The binder covers a mixed surface of aromatic, aliphatic and charged side chains, spread over helix, strands and loops of [ribosomal protein bS18]-alanine N-acetyltransferase from Betaproteobacteria.

Target sequence: MQFSNFKEHDLSAIELIENEVHAYPWTRGNFLDSIKSSHTCLMMKLNEEIIGFSVMMFVLDECHLLNMSIKKSMQKKGHGSHFLKEMIQRARLAHSKTIYLEVRISNHAAIHLYDKYGFNEMSIRKDYYRAKEGREDAVLMGLVI

Starting minibinder, 70 residues: MLTEEQLELLGIARLYRDFYRSQEGEDTVVVSSEPLSPNTFEAIVEVDGRTYRYTYDFDTDDATFELLDE

Here is the predicted structure of the unmutated complex.
């Protein structure tokens, strides 16, 4: 398992994963903005294949997990846990005190994963995410490290 | 107490969070930004040729986007 930064030339592969796993994916422009803004843009490789990616934003002593995605065929195999542990370690090395994220309230698998690693629910953001019929609430979660 | 510079950095971080995670925006260009008070932040942003005023309240986590004339 290898972690490295993704850049503009990786975006075709990153977008394939993003479009596969999210009903309302980030645009290429969103990824380019993150790359230009000094966000930590990571990809996870298995046997030279990109199987997942994440975007983290570090501001002062906060880490914000803006996006984390695992290729659909590679889900439910422990890779999400492995990636999350790597991101937590990077946040500690960057001297963050807290990691924040938002997650769809219906995404029980992700919420369970975050809870397992010590994230706590902090609030509910009503109608935060786009959905097929209307909007969906988000759960704001935080981890003190 | 956070400095004006620190409040601006956090405000821009909240702007990125609110555009990208809520999936409301395409490419974003921040035209200007400033803290309005110790607990509020404002930015003028252009998104797909339209100009918005983004306002964020650090105490309540409330964000608004007000469409301005293009």
């Amino acid at each position: 398992m290898q972690f490295s930064n993704f850049k503009e030339h990786d975006l075709s592969a990153i977008e394939l994963i993003e479009n596969e796993v999210h009903a309302y994916p980030w645009t290429r422009g969103n990824f380019l903005d993150s790359i230009k803004s000094s966000h930590t843009c990571l990809m996870m490789k298995l046997n030279e294949e990109i199987i997942g990616f994440s975007v983290m934003m570090f501001v002062l002593d906060e880490c914000h997990l803006l996006n984390m995605s695992i290729k659909k065929s590679m889900q439910k195999k422990g890779h999400g846990s492995h990636f999350l542990k790597e991101m937590i370690q990077r946040a500690r090395l960057a001297h963050s005190k807290t990691i924040y994220l938002e997650v769809r309230i219906s995404n029980h698998a992700a919420i369970h994963l975050y809870d397992k690693y010590g994230f706590n629910e902090m609030s509910i953001r009503k109608d935060y995410y786009r959905a097929k019929e209307g909007r969906e609430d988000a759960v704001l979660m935080g981890l003190v490290i | 107490m956070l400095t004006e510079e620190q409040l601006e950095l956090l405000g821009i971080a909240r702007l990125y969070r609110d555009f990208y995670r809520s999936q409301e925006g395409e490419d974003t260009v921040v035209v200007s930004s400033e803290p309005l008070s110790p607990n509020t932040f404002e930015a003028i942003v252009e998104v797909d040729g339209r100009t918005y005023r983004y306002t964020y309240d650090f105490d309540t986590d409330d964000a608004t986007f007000e469409l301005l004339d293009e």

All structures and binding changes here come from calculation, not experiment. Each round makes replacements in the best binder so far, called the parent.

What does L9F do in round 1, where the binder's Leu9 only grazes target Val59?

Result: Predicted binding is weaker. The variant cannot be placed reliably on the target, so contacts offer no explanation.

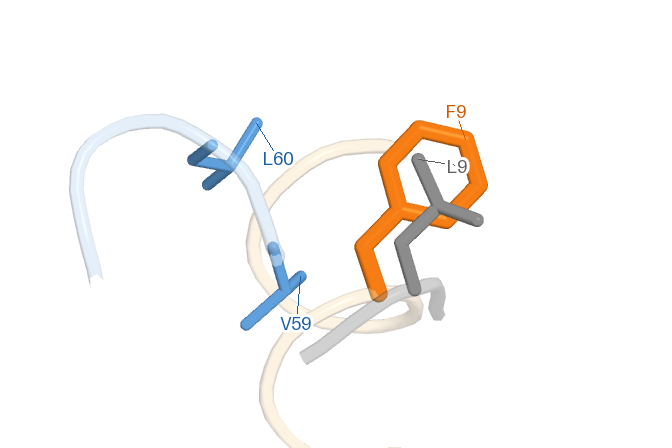
L9F beside target Val59 and Leu60, with the old side chain gray, the new one orange and target residues blue. Here and below, any dashes link polar atoms that lie close in one sampled model; some don't hold up in repeat predictions, and the text doesn't count them.

Round 2 tries Q6F/Q23V/D61W. What follows from replacing residues that respectively touch target Leu60, hydrogen-bond to Tyr24 and pair with Arg125?

Result: Predicted binding is about the same. Trp61 meets target Tyr100, Met122 and Leu140, perhaps offsetting the lost salt bridge and Tyr24 contact.

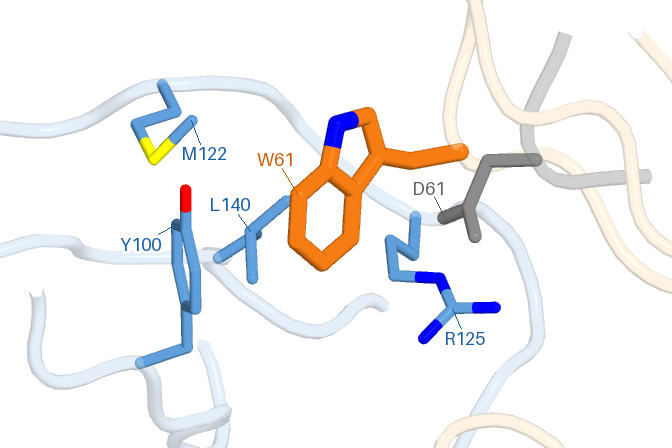
D61W with target Tyr100, Met122, Arg125 and Leu140.

Binder Arg14 bonds to target Glu62 and His64, Tyr20 to target Asp33, and Glu26 to target Asn30. How does R14Q/Y20T/E26Y fare in round 3?

Result: There is little change in predicted binding. Those bonds disappear, but a backbone hydrogen bond from Thr20 to target Trp26 may compensate.

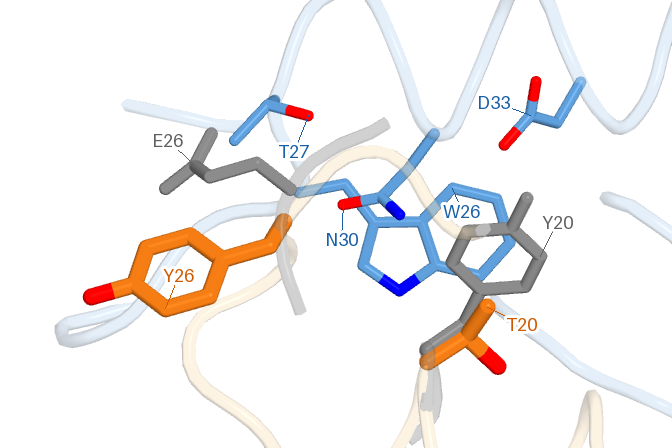
Y20T/E26Y with target Trp26, Thr27, Asn30 and Asp33.

What about R17L/E24Y in round 4, where Arg17 contacts target Glu102 and Tyr128, and Glu24 pairs with target Arg135?

Result: Predicted binding is weaker, with no dependable pose. Either charged side chain might matter, but their effects cannot be separated.

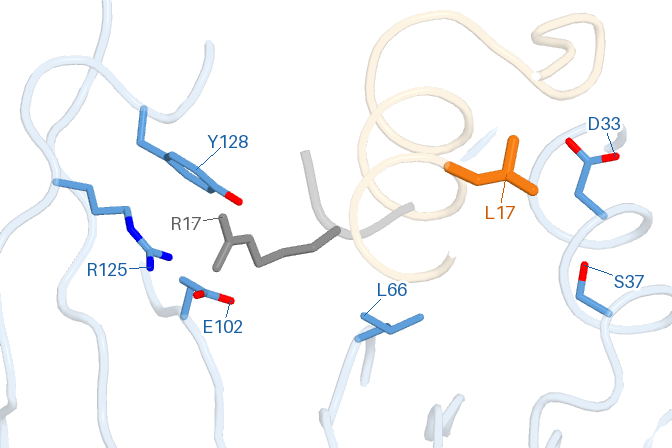
R17L laid onto the parent's pose, near target Glu102, Arg125 and Tyr128.

Round 5 brings R14I/Y20W/D27E. Arg14 pairs with target Glu62, Tyr20 lies against target Trp26, and Asp27 skims target Thr27. What changes?

Result: Predicted binding stays level. Ile14 loses the salt bridge, while the larger Trp20 reaches target His39, possibly an even trade.

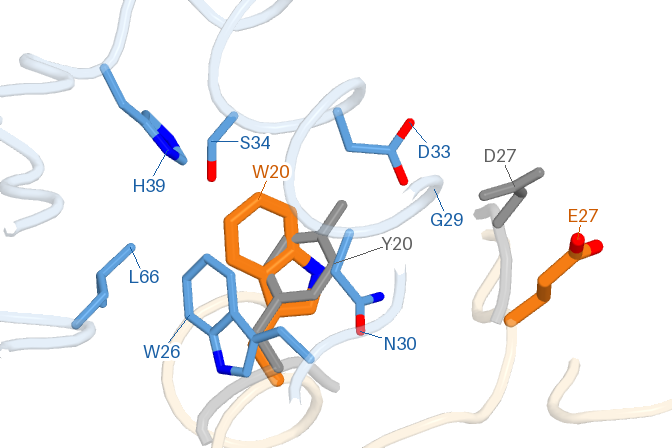
Y20W/D27E with target Trp26, Asn30, Asp33 and His39.

How does Q6E/R14Y do in round 6, with Gln6 resting on target Leu60 and Arg14 bonding to target Glu62 and His64?

Result: Predicted binding is much stronger, and this becomes the parent. Glu6 keeps its contact, while Tyr14 hydrogen-bonds to Glu62 and leans on His64. A ring tipped with a hydroxyl may suit that pair, though either replacement could contribute.

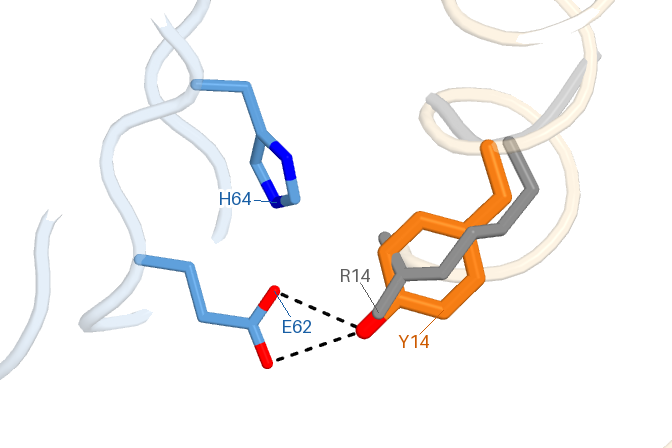
R14Y with target Glu62 and His64.

Binder Arg21 forms a salt bridge with target Glu102 and bonds to the target's Leu66 backbone. What does R21E do in round 7?

Result: Predicted binding weakens. Glu21 still touches target Tyr128 and Tyr129 but loses both polar links, and Glu102 probably repels it.

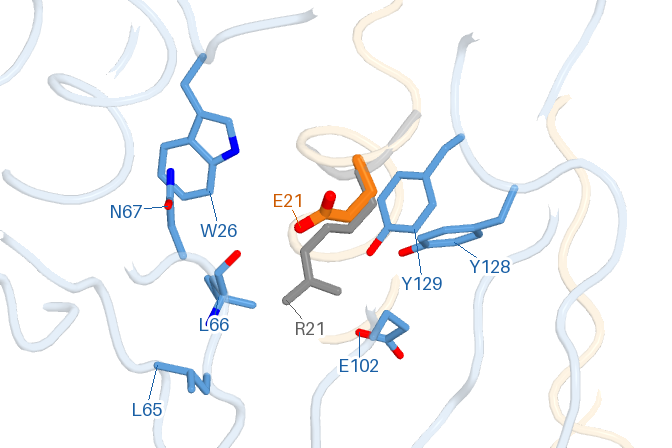
R21E with target Leu66, Glu102, Tyr128 and Tyr129.

In round 8, what comes of L2H/Y14K/G25L, where Leu2 grazes target Leu60, Tyr14 engages target Glu62 and His64, and Gly25 bonds to target Asn30?

Result: Predicted binding is much weaker, although Lys14 pairs with Glu62. Losing the ring or the glycine's backbone hydrogen bond may be responsible.

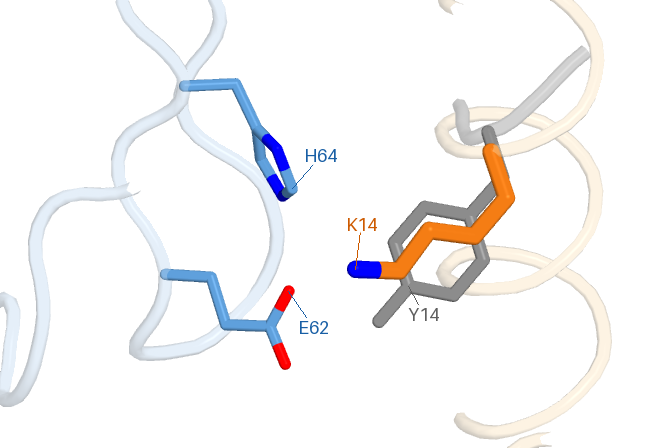
Y14K with target Glu62 and His64.

Round 9 tests D18V/Y20L/T28K. What happens on replacing residues that hydrogen-bond to target Tyr128, to Asn30 and Ser34, and to Asp33, respectively?

Result: Much weaker binding is predicted. The binder shifts, those bonds vanish, and its Arg21 loses the salt bridge to target Glu102. The nonpolar contacts of Val18 and Leu20 apparently cannot compensate.

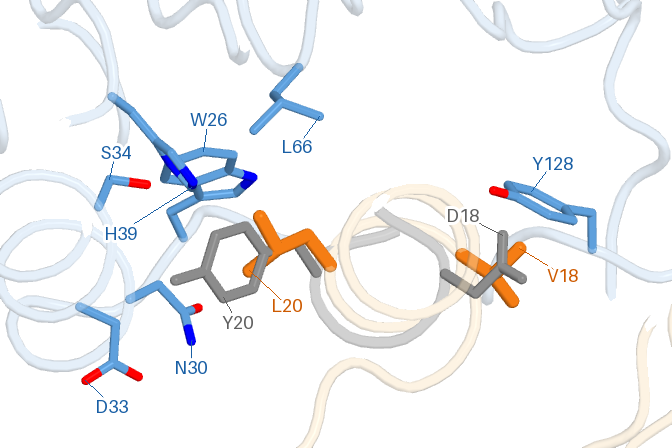
D18V/Y20L with target Trp26, Asn30, Ser34 and Tyr128.

Binder Ala13 sits against target Met57 and Val59. What does A13M bring in round 10?

Result: Predicted binding is much weaker, even though Met13 also reaches target His64. Binder Tyr20 loses contact with target Asp33, suggesting that the bulk disturbs how the helix sits.

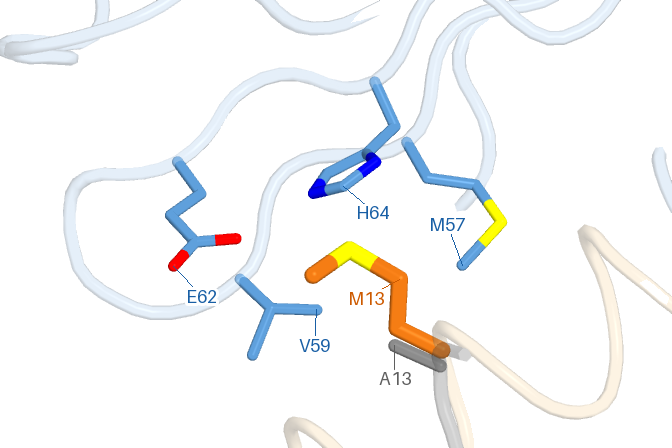
A13M with target Met57, Val59, Glu62 and His64.

What about S22V in round 11, where Ser22 makes a backbone hydrogen bond to target Arg135?

Result: Predicted binding is stronger, and the replacement is carried forward. Val22 keeps that bond and adds nonpolar contact with target Tyr128, the likely source of the gain.

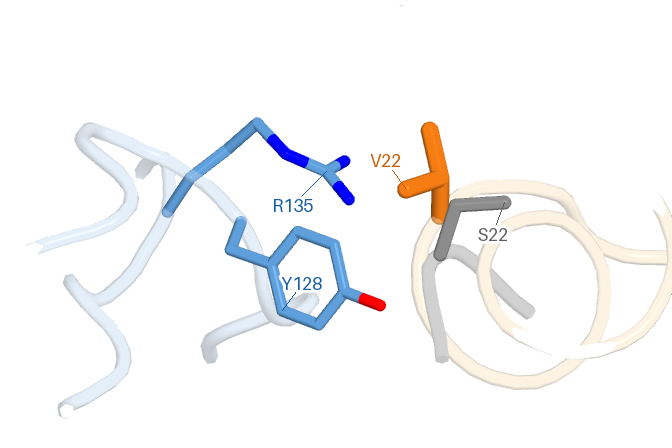
S22V with target Tyr128 and Arg135.

How does R21H fare in round 12, with Arg21 pairing with target Glu102 and contacting Leu66, Tyr128 and Tyr129?

Result: Predicted binding becomes much weaker. His21 keeps these neighbors but not the salt bridge, probably because histidine is shorter and mostly uncharged.

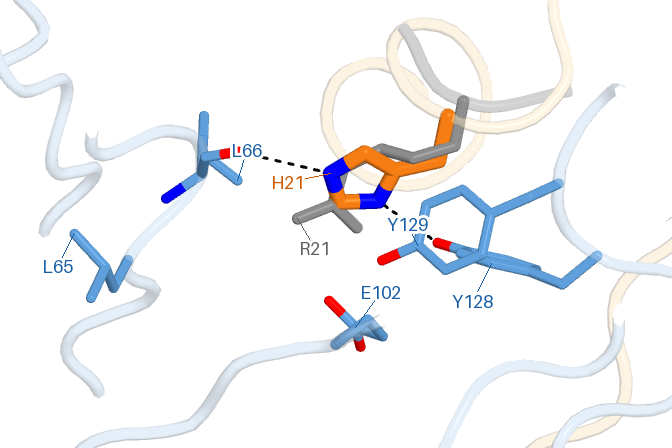
R21H with target Leu66, Glu102, Tyr128 and Tyr129.

Round 13 tries L2K/R21H. What happens when Leu2, brushing target Leu60, changes along with the arginine paired to target Glu102?

Result: Predicted binding is weaker than the parent's. Lys2 finds no lasting partner, and His21 again lacks the salt bridge, the likely cost.

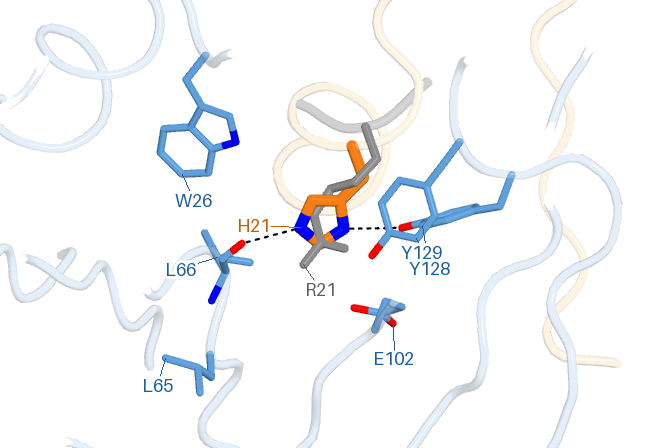
R21H with target Trp26, Leu66, Glu102 and Tyr128.

What does Y16H/Q23F/T51I do in round 14, where Tyr16 touches target Asp33, Gln23 grazes target Arg130, and Thr51 has no stable contact?

Result: Stronger binding is predicted, making this the parent. His16 hydrogen-bonds to target Asp33 and Ser37 and rests against His39. Phe23 and Ile51 make no lasting contact, so His16 is the plausible contributor, though it is not tested alone.

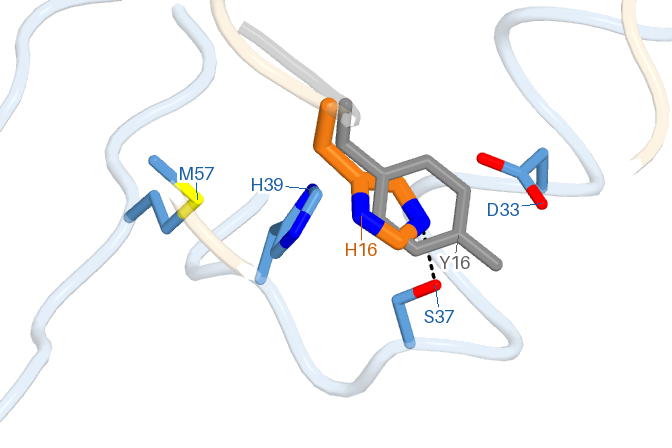
Y16H with target Asp33, Ser37, His39 and Met57.

Binder Leu9 skims target Val59 and Leu60, and Arg21 still pairs with target Glu102. How does L9Q/R21H do in round 15?

Result: Predicted binding is essentially unchanged. Gln9 stays peripheral, and binder Arg17 now forms a salt bridge with Glu102, which may cover for the one lost.

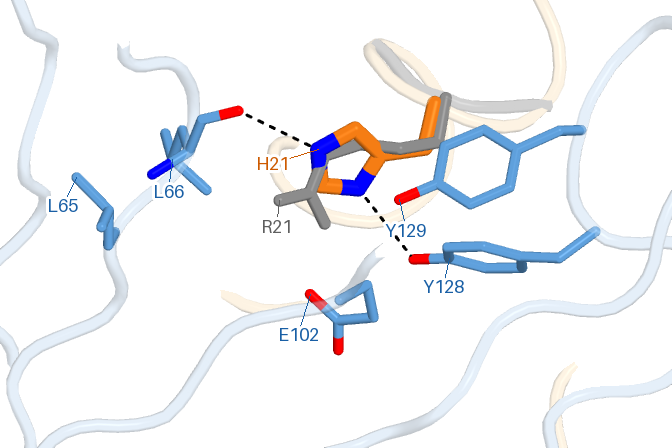
R21H with target Leu65, Leu66, Glu102 and Tyr129.

What of L9Q/E26L in round 16, with Leu9 brushing target Val59 and Glu26 bonding through its backbone to target Asn30?

Result: Predicted binding holds steady. Leu26 keeps the bond, which presumably depends little on the glutamate side chain.

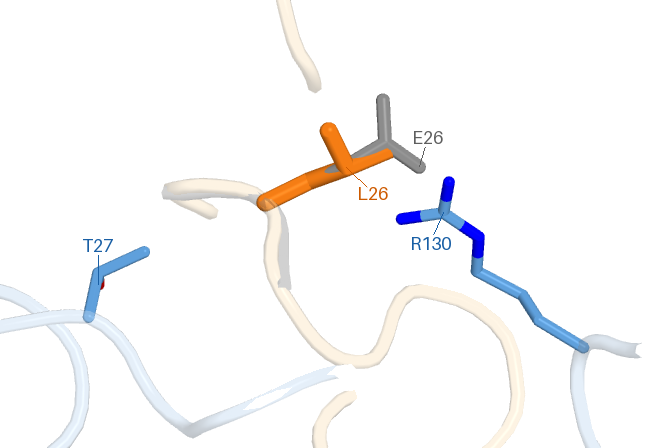
E26L with target Thr27 and Arg130.

Binder Asp18 hydrogen-bonds to target Tyr128. What does D18M do in round 17?

Result: Predicted binding is much weaker. Met18 touches Tyr128 without bonding to it, and binder His16 and Arg17 lose hydrogen bonds too. The aspartate may help position this stretch of helix.

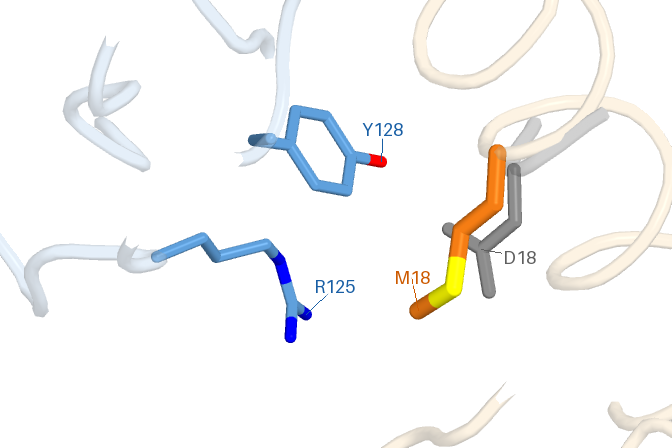
D18M with target Arg125 and Tyr128.

How does Y20F/R21H fare in round 18, where Tyr20 hydrogen-bonds to target Asp33 and Ser34, and Arg21 pairs with target Glu102?

Result: Predicted binding is about the same, so the parent stays. Phe20 loses the hydrogen bonds but keeps the ring contacts, and binder Arg17 again pairs with Glu102, perhaps compensating.

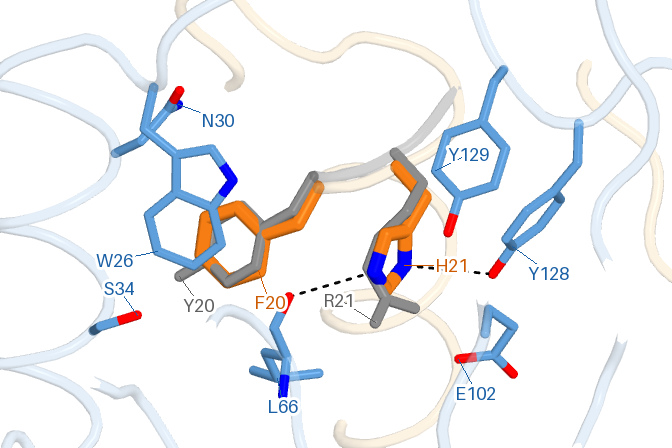
Y20F/R21H with target Trp26, Ser34, Glu102 and Tyr128.

The best design carries Q6E/R14Y/Y16H/S22V/Q23F/T51I. Its interface is modelled with confidence, and its predicted binding is much stronger than the starting design's.

Final sequence: MLTEEELELLGIAYLHRDFYRVFEGEDTVVVSSEPLSPNTFEAIVEVDGRIYRYTYDFDTDDATFELLDE

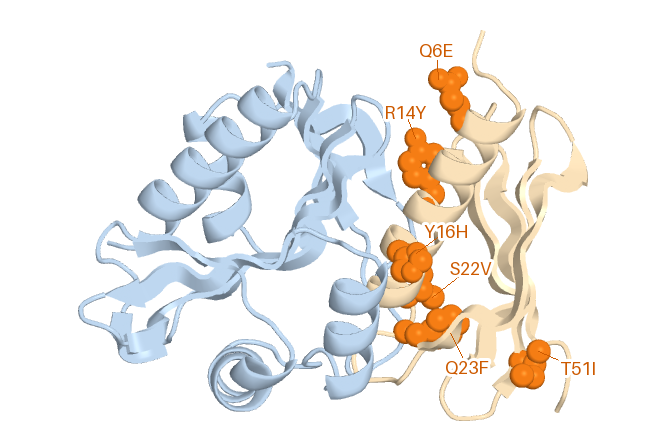
The final complex, target pale blue and binder pale orange, with side chains that differ from the start as orange spheres.

What does this target want from a binder? The predictions favor an interface carried mainly by the binder's first helix. Leu10 and a small Ala13 cover the target's nonpolar Met57, Val59 and Leu60. Tyr14 suits target Glu62 and His64, and His16 suits target Asp33 and Ser37, though both arrive with other replacements. At binder position 20, an aromatic ring makes broad contact around target Trp26, and its hydroxyl appears dispensable.

Around target Tyr128, the predictions favor a hydrogen-bonding Asp18 and a compact, nonpolar Val22. They also generally favor a positive partner for target Glu102, supplied by Arg21 or sometimes Arg17. They disfavor bulk at binder position 13, nonpolar side chains at 18, negative charge at 21 and, for reasons the contacts leave open, phenylalanine at 9.